Interviewer: An exposed loop tyrosine marks this site on a rhodanese-like domain-containing protein from Adhaeribacter.

The target: MKSLFVNLIFVAMLTVSGCAQSQNSSGGSRQDVNAMQAKELISEDKEMVILDVRTPEEFSEGHVTGATNLDFYAPDFEQQLERLGTTNTYLLYCASGNRSGKAASLMQNKGFKKIINSQAGYKELKQAAVHTK

The starting nanobody, numbered sequentially: QVQLQESGGGLVQAGGSLRLSCAKSGRDFSKYNTGWFRQAPGKEREFVAAIYSSGGYTNYADSVKGRFTILRDKGMNTAYLQMNSLEPEDTAVYYCAAWRADPALDTSYTFWGQGTQVTVSS

Backbone model:
Amino acid sequence: MKSLFVNLIFVAMLTVSGCAQSQNSSGGSRQDVNAMQAKELISEDKEMVILDVRTPEEFSEGHVTGATNLDFYAPDFEQQLERLGTTNTYLLYCASGNRSGKAASLMQNKGFKKIINSQAGYKELKQAAVHTK
Amino acid sequence: QVQLQESGGGLVQAGGSLRLSCAKSGRDFSKYNTGWFRQAPGKEREFVAAIYSSGGYTNYADSVKGRFTILRDKGMNTAYLQMNSLEPEDTAVYYCAAWRADPALDTSYTFWGQGTQVTVSS
Repeated sequence: MKSLFVNLIFVAMLTVSGCAQSQNSSGGSRQDVNAMQAKELISEDKEMVILDVRTPEEFSEGHVTGATNLDFYAPDFEQQLERLGTTNTYLLYCASGNRSGKAASLMQNKGFKKIINSQAGYKELKQAAVHTK
Repeated sequence: QVQLQESGGGLVQAGGSLRLSCAKSGRDFSKYNTGWFRQAPGKEREFVAAIYSSGGYTNYADSVKGRFTILRDKGMNTAYLQMNSLEPEDTAVYYCAAWRADPALDTSYTFWGQGTQVTVSS
């Protein structure tokens, strides 16, 4: 009787990380918008929650009317996100779109249903005639 | 090695005052924001107050606005929280934090103290 050595289990690790898109499954939607699209959404949807993820100093120097400030750099930023209702519609902006893009990704991972990320920063929104104070 | 050391906690009557101190050492803190957070029993840690390194801008939680004042010395190594008109609901462990944003990397670095107990008796 010949012993067969089956000493190579080819575990075809088909865990190739080709599933990156599906790993961030949205229980809802994310939309990235430019300044004019953001202006239209702000004017049309009065129930939308506007999140300014800049620092309090930036916010105090001028911000979109009706925005709530949640500082992306604050030590408790993620905890503040967890206190928000996940079923509301949120529009996020920052100075350049970088902080708001990262915040939007965190919110997607936390099960937020409707996320609008402004790729336009505060200055671009102001120049597009979004109301500011 | 970085250390944040809170002091000044204790037991106080409602309506009374306390001053907390946060001594920071182990690096140059001139570019760090400093803040106070608190955690009551059975609750999540919450923001109380911050003073920002640029311009000395201050920010307060709504629940403490007008009663608490955050201050720092000129050397940026010590921050204070003056707490007036204390209420039983202010009972918590108070933590000092120091953080610095790095906008080029879209990140921040945060150091925490060990906390000091404040108890407000009714």

How do they meet?

Designer: The binder's CDR3 covers target Tyr73, Pro75 and Lys102, while CDR2 meets target Pro56, Glu57 and Asp71. All structures and outcomes here are model predictions, untested by experiment.

Interviewer: First comes Tyr57→His/Ser108→Gln. Binder Tyr57 rests against target Pro56, Glu57 and Ser60; Ser108 hydrogen-bonds to target Tyr73's backbone. What happens to binding?

Designer: It is predicted to weaken. Gln108 keeps the bond, but the smaller histidine misses Ser60, and binder Asp106 stops packing against target Lys102. Either substitution could be responsible.

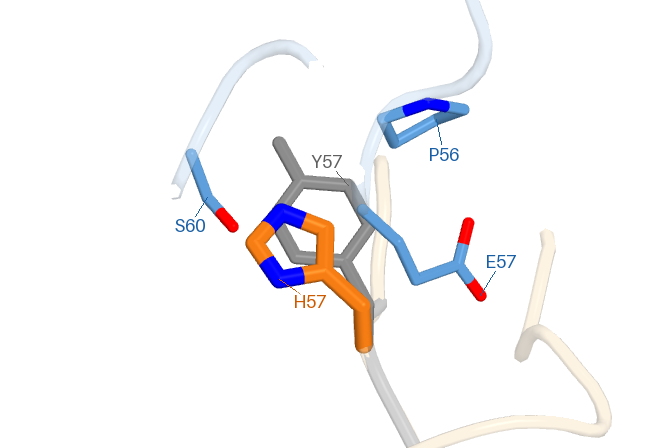
Tyr57→His near target Pro56, Glu57 and Ser60, with the old side chain gray, the new orange and the target blue. Here and below, any dashes link polar atoms that lie close in one sampled model; the description keeps to bonds found in a majority of the models.

Interviewer: Back at the start, try Leu105→Thr/Ser108→Thr. Leu105 grazes target Lys102. Which way does binding move?

Designer: Upward, in the model, making this the working design. Thr105 still grazes Lys102, and Thr108 keeps the backbone bond. The contacts don't explain the gain.

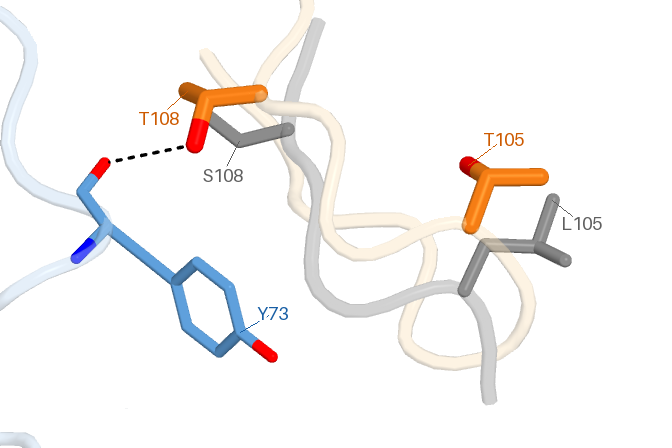
Leu105→Thr/Ser108→Thr beside target Tyr73.

Interviewer: Ser54→Asp/Pro103→Ala changes residues that brush target Glu57 and Tyr73, respectively. Good or bad?

Designer: Very bad for predicted binding, with no reliable pose. Aspartate may repel Glu57, or losing proline may loosen CDR3.

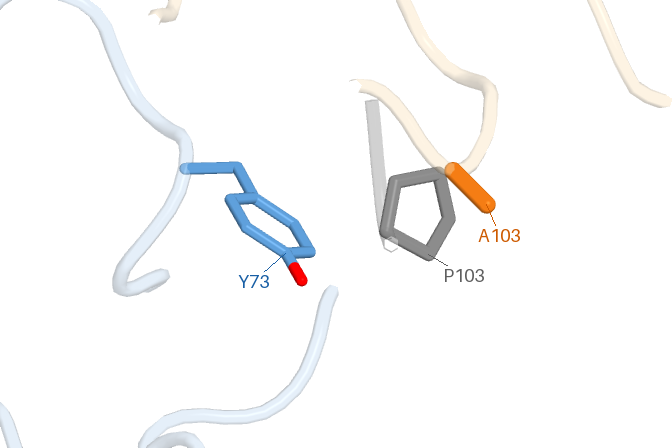
Pro103→Ala overlaid beside target Tyr73.

Interviewer: Next is Ser54→His/Pro103→Ile/Asp106→Val. Asp106 salt-bridges target Lys102 and hydrogen-bonds to Tyr73. True or false: binding changes little?

Designer: False; predicted binding deteriorates sharply. The binder's placement becomes uncertain, and three simultaneous substitutions obscure the cause.

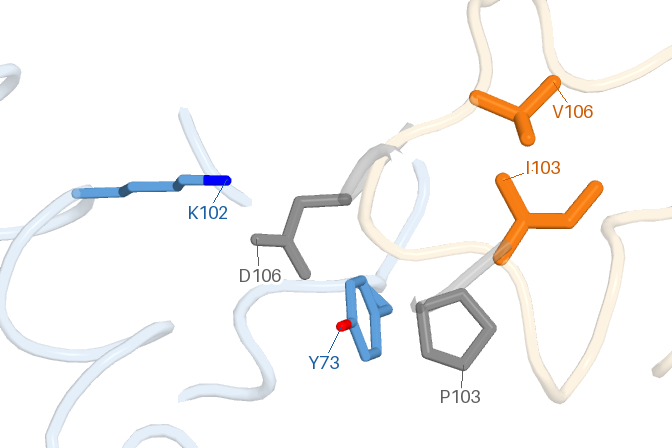
Pro103→Ile/Asp106→Val overlaid near target Tyr73 and Lys102.

Interviewer: Thr105→Asn/Asp106→Gln alters both residues near target Lys102. Is the effect positive, negative or null?

Designer: Negative for computed affinity. Asn105 makes no lasting contact, Gln106 only skims Lys102, and binder Thr108 loses its backbone bond. Glutamine seems to surrender aspartate's interactions without replacing them.

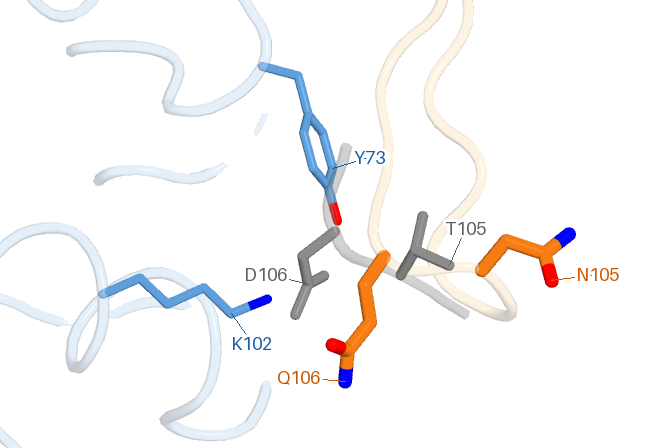
Thr105→Asn/Asp106→Gln near target Tyr73 and Lys102.

Interviewer: What does Asn59→Arg/Pro103→Phe/Asp106→Val do? Asn59 lies against target Pro56, Pro103 brushes Tyr73, and Asp106 pairs with Lys102.

Designer: It enhances predicted binding and becomes the working design. Arg59 salt-bridges target Asp76, and Phe103 leans on Tyr73. Val106 nestles among target Phe72, Tyr73, Asn98, Arg99 and Lys102, where aromatic rings and long side-chain stems plausibly welcome a nonpolar group.

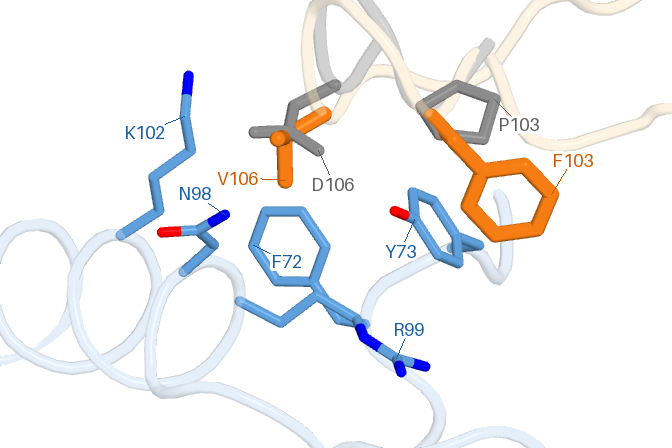
Pro103→Phe/Asp106→Val among target Phe72, Tyr73, Asn98, Arg99 and Lys102.

Interviewer: Then Ser54→Ala/Tyr57→Gln/Trp99→Leu. Ser54 now hydrogen-bonds to target Glu57, while Tyr57 covers Pro56 and Trp99 covers Pro75. Where does binding go?

Designer: Steeply downward in the prediction, without a settled pose. A hydroxyl and two aromatics disappear together. Flat rings pack well against proline, so any of these losses could matter.

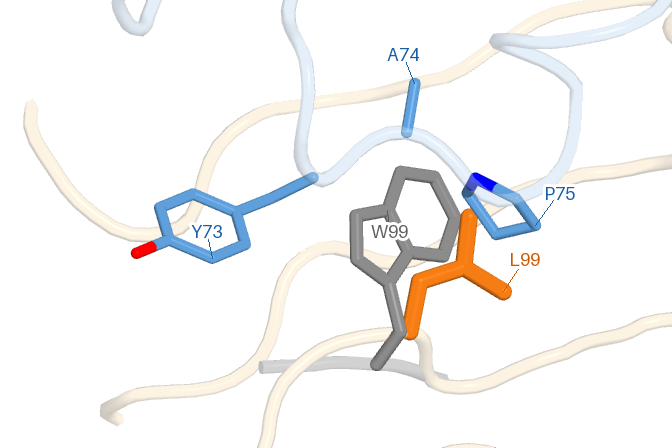
Trp99→Leu overlaid near target Tyr73, Ala74 and Pro75.

Interviewer: Consider Tyr52→Gly/Gly55→Met/Tyr57→Glu. Both tyrosines touch target Pro56, Tyr52 also hydrogen-bonds to Asp71, and Gly55 has no regular partner. Good or bad?

Designer: Very bad, the model says, and it cannot place the binder confidently. Stripping both rings probably uncovers Pro56, and the added glutamate may repel target Glu57.

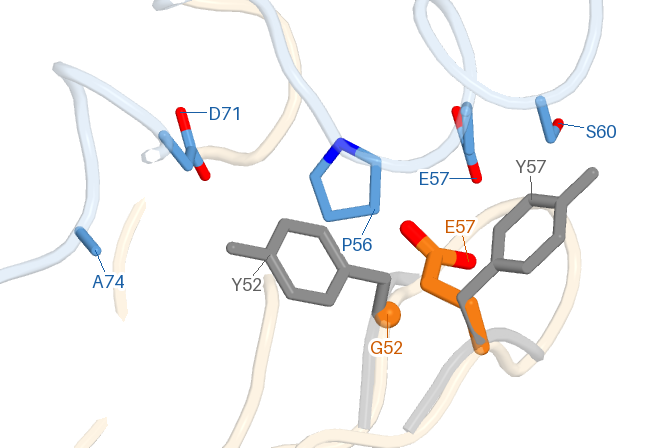
Tyr52→Gly/Tyr57→Glu overlaid near target Pro56, Glu57 and Asp71.

Interviewer: Arg59→Asn/Phe103→Pro restores the original residues at the contacts with target Asp76 and Tyr73. True or false: binding barely changes?

Designer: True, as predicted, and the working design stays. Asn59 returns to target Pro56, Pro103 hardly reaches Tyr73, and binder Thr110 and Trp112 settle against Pro75. Only Val106 remains from the earlier triple substitution, so it probably supplies most of that gain.

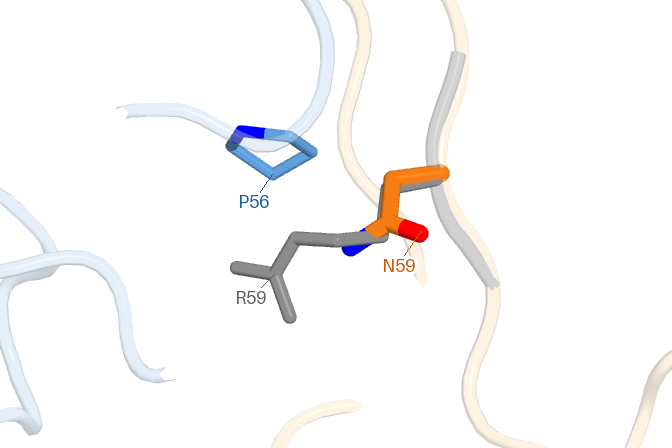
Arg59→Asn beside target Pro56.

Interviewer: Take Arg59→Leu/Thr108→Ile. Arg59 pairs with target Asp76; Thr108 touches Tyr73 and bonds to its backbone. Positive, negative or null?

Designer: Strongly negative for predicted affinity. The pose shifts, Leu59 merely grazes Pro56, and Ile108 touches Tyr73 without the bond. Since the salt bridge looks dispensable, I suspect the missing hydroxyl.

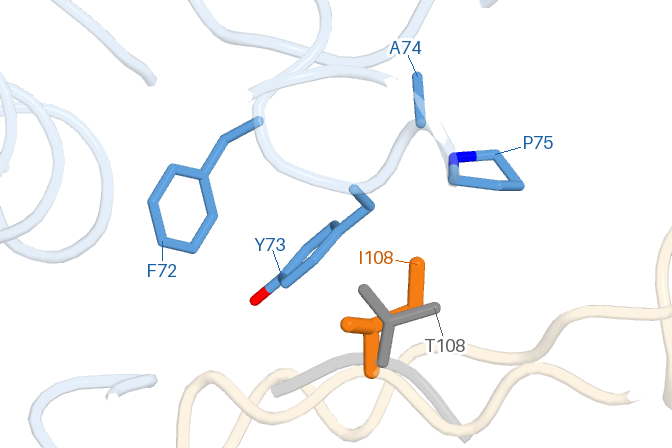
Thr108→Ile near target Phe72, Tyr73, Ala74 and Pro75.

Interviewer: What about Ser54→Lys/Arg59→Asn/Ala101→Thr? The old residues contact target Glu57, Asp76 and Tyr73, respectively.

Designer: It greatly impairs modelled binding. Thr101 still touches Tyr73 and Asn59 meets Pro56, but Lys54 scarcely reaches Glu57 despite their opposite charges. Losing serine's hydrogen bonds is a plausible cause, though Thr101 may contribute.

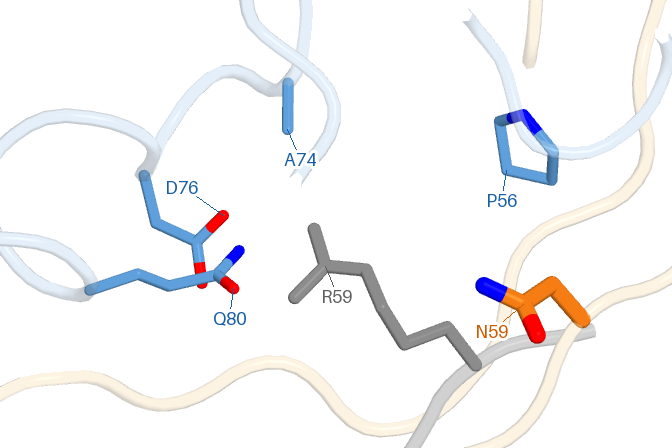
Arg59→Asn near target Pro56, Ala74, Asp76 and Gln80.

Interviewer: In Ser54→Thr/Thr110→Gly, the serine bonds to target Glu57 and the threonine skims Pro75. Up or down?

Designer: Far down, by prediction, with no dependable pose. Thr54 retains a hydroxyl, but its methyl may crowd the turn, or glycine may make CDR3 too flexible.

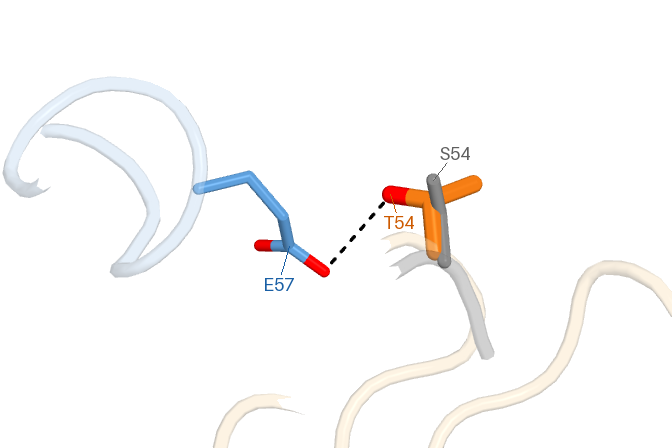
Ser54→Thr beside target Glu57.

Interviewer: Arg59→Asn/Thr108→Tyr again changes the partners of target Asp76 and Tyr73. Good or bad?

Designer: Very bad for expected binding, and no clear pose emerges. Asn59 is tolerated alongside Pro103, which points toward Tyr108, probably too bulky to sit against the target backbone.

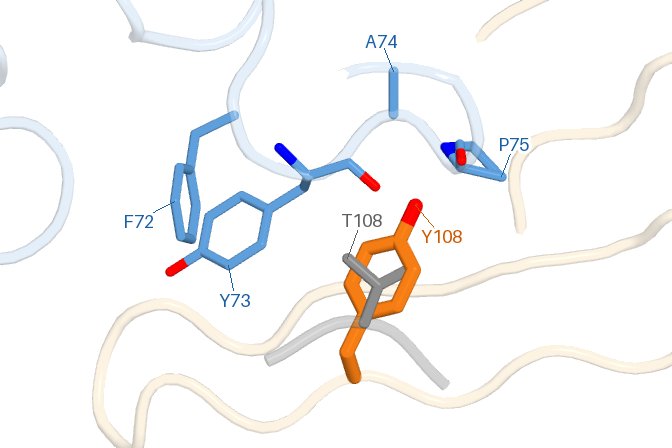
Thr108→Tyr overlaid near target Phe72, Tyr73, Ala74 and Pro75.

Interviewer: Tyr52→Phe/Thr108→Val removes the hydroxyls bonding to target Asp71 and Tyr73's backbone. True or false: little changes?

Designer: False; computed binding falls sharply. Phe52 lies against Pro56 and Glu57, while Val108 hardly contacts Tyr73. The shapes are nearly preserved, suggesting that one or both hydrogen bonds matter.

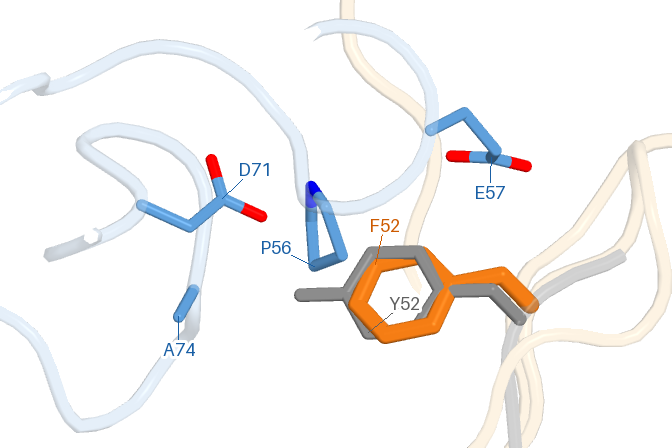
Tyr52→Phe near target Pro56, Glu57 and Asp71.

Interviewer: Tyr52→Met/Ser54→Tyr replaces the residues bonding to target Asp71 and Glu57. What is the effect on affinity?

Designer: Strongly negative in the model, leaving the pose unresolved. Methionine cannot reproduce the hydroxyl's bond, and tyrosine may overfill serine's space.

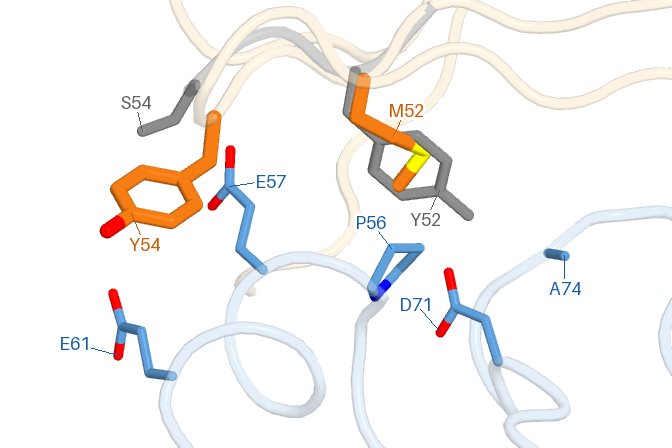
Tyr52→Met/Ser54→Tyr overlaid near target Pro56, Glu57 and Asp71.

Interviewer: And Gly55→Asn/Trp99→Ile/Phe103→Ile? Gly55 lacks a steady partner, Trp99 covers target Pro75, and Phe103 meets Tyr73.

Designer: It severely impairs predicted binding, with no trustworthy pose. Since Phe103 seems optional, losing tryptophan's broad face is a likelier cause, though Asn55 or Ile103 could distort a loop.

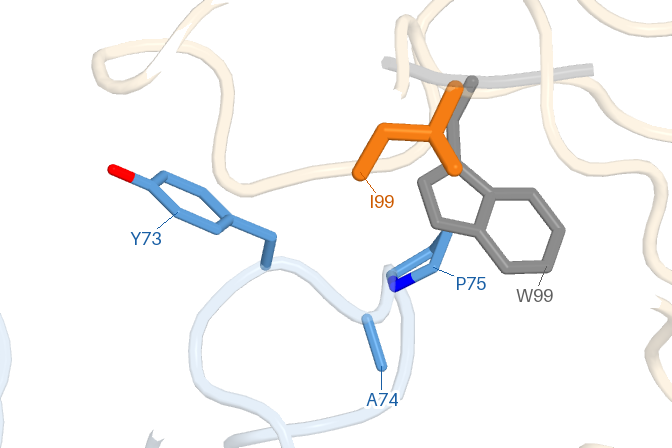
Trp99→Ile overlaid near target Tyr73, Ala74 and Pro75.

Interviewer: Which design comes out best?

Designer: The one carrying Asn59→Arg/Pro103→Phe/Leu105→Thr/Asp106→Val/Ser108→Thr. It is predicted to bind far better than the start, with moderate confidence in its interface.

Its sequence: QVQLQESGGGLVQAGGSLRLSCAKSGRDFSKYNTGWFRQAPGKEREFVAAIYSSGGYTRYADSVKGRFTILRDKGMNTAYLQMNSLEPEDTAVYYCAAWRADFATVTTYTFWGQGTQVTVSS

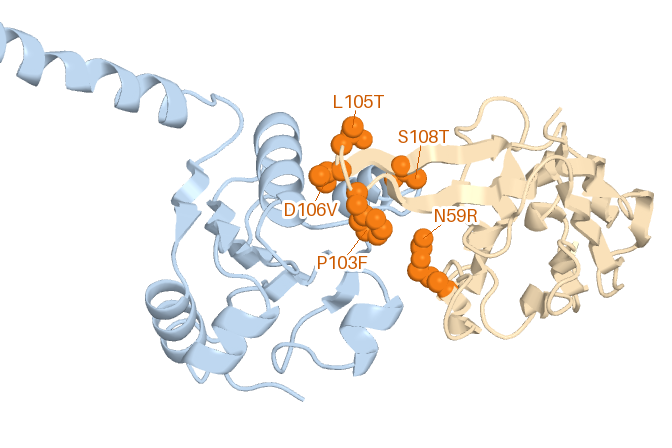
The final complex, with the target pale blue, the binder pale orange and substituted side chains as orange spheres.

Interviewer: What does this target want from a binder?

Designer: The predictions favor a compact nonpolar residue at binder position 106, beside target Phe72 and Tyr73, and a small hydrogen-bonding one at 108 for Tyr73's backbone. They favor keeping Tyr52 for target Asp71, Ser54 for Glu57, and the aromatics Tyr57 and Trp99 over Pro56 and Pro75, although these positions change only alongside others. Positions 59 and 103 appear more flexible, accepting arginine with phenylalanine or asparagine with proline. The models argue against bulky or purely nonpolar residues at 108, replacing Ser54, and stripping the rings that cover the target's prolines.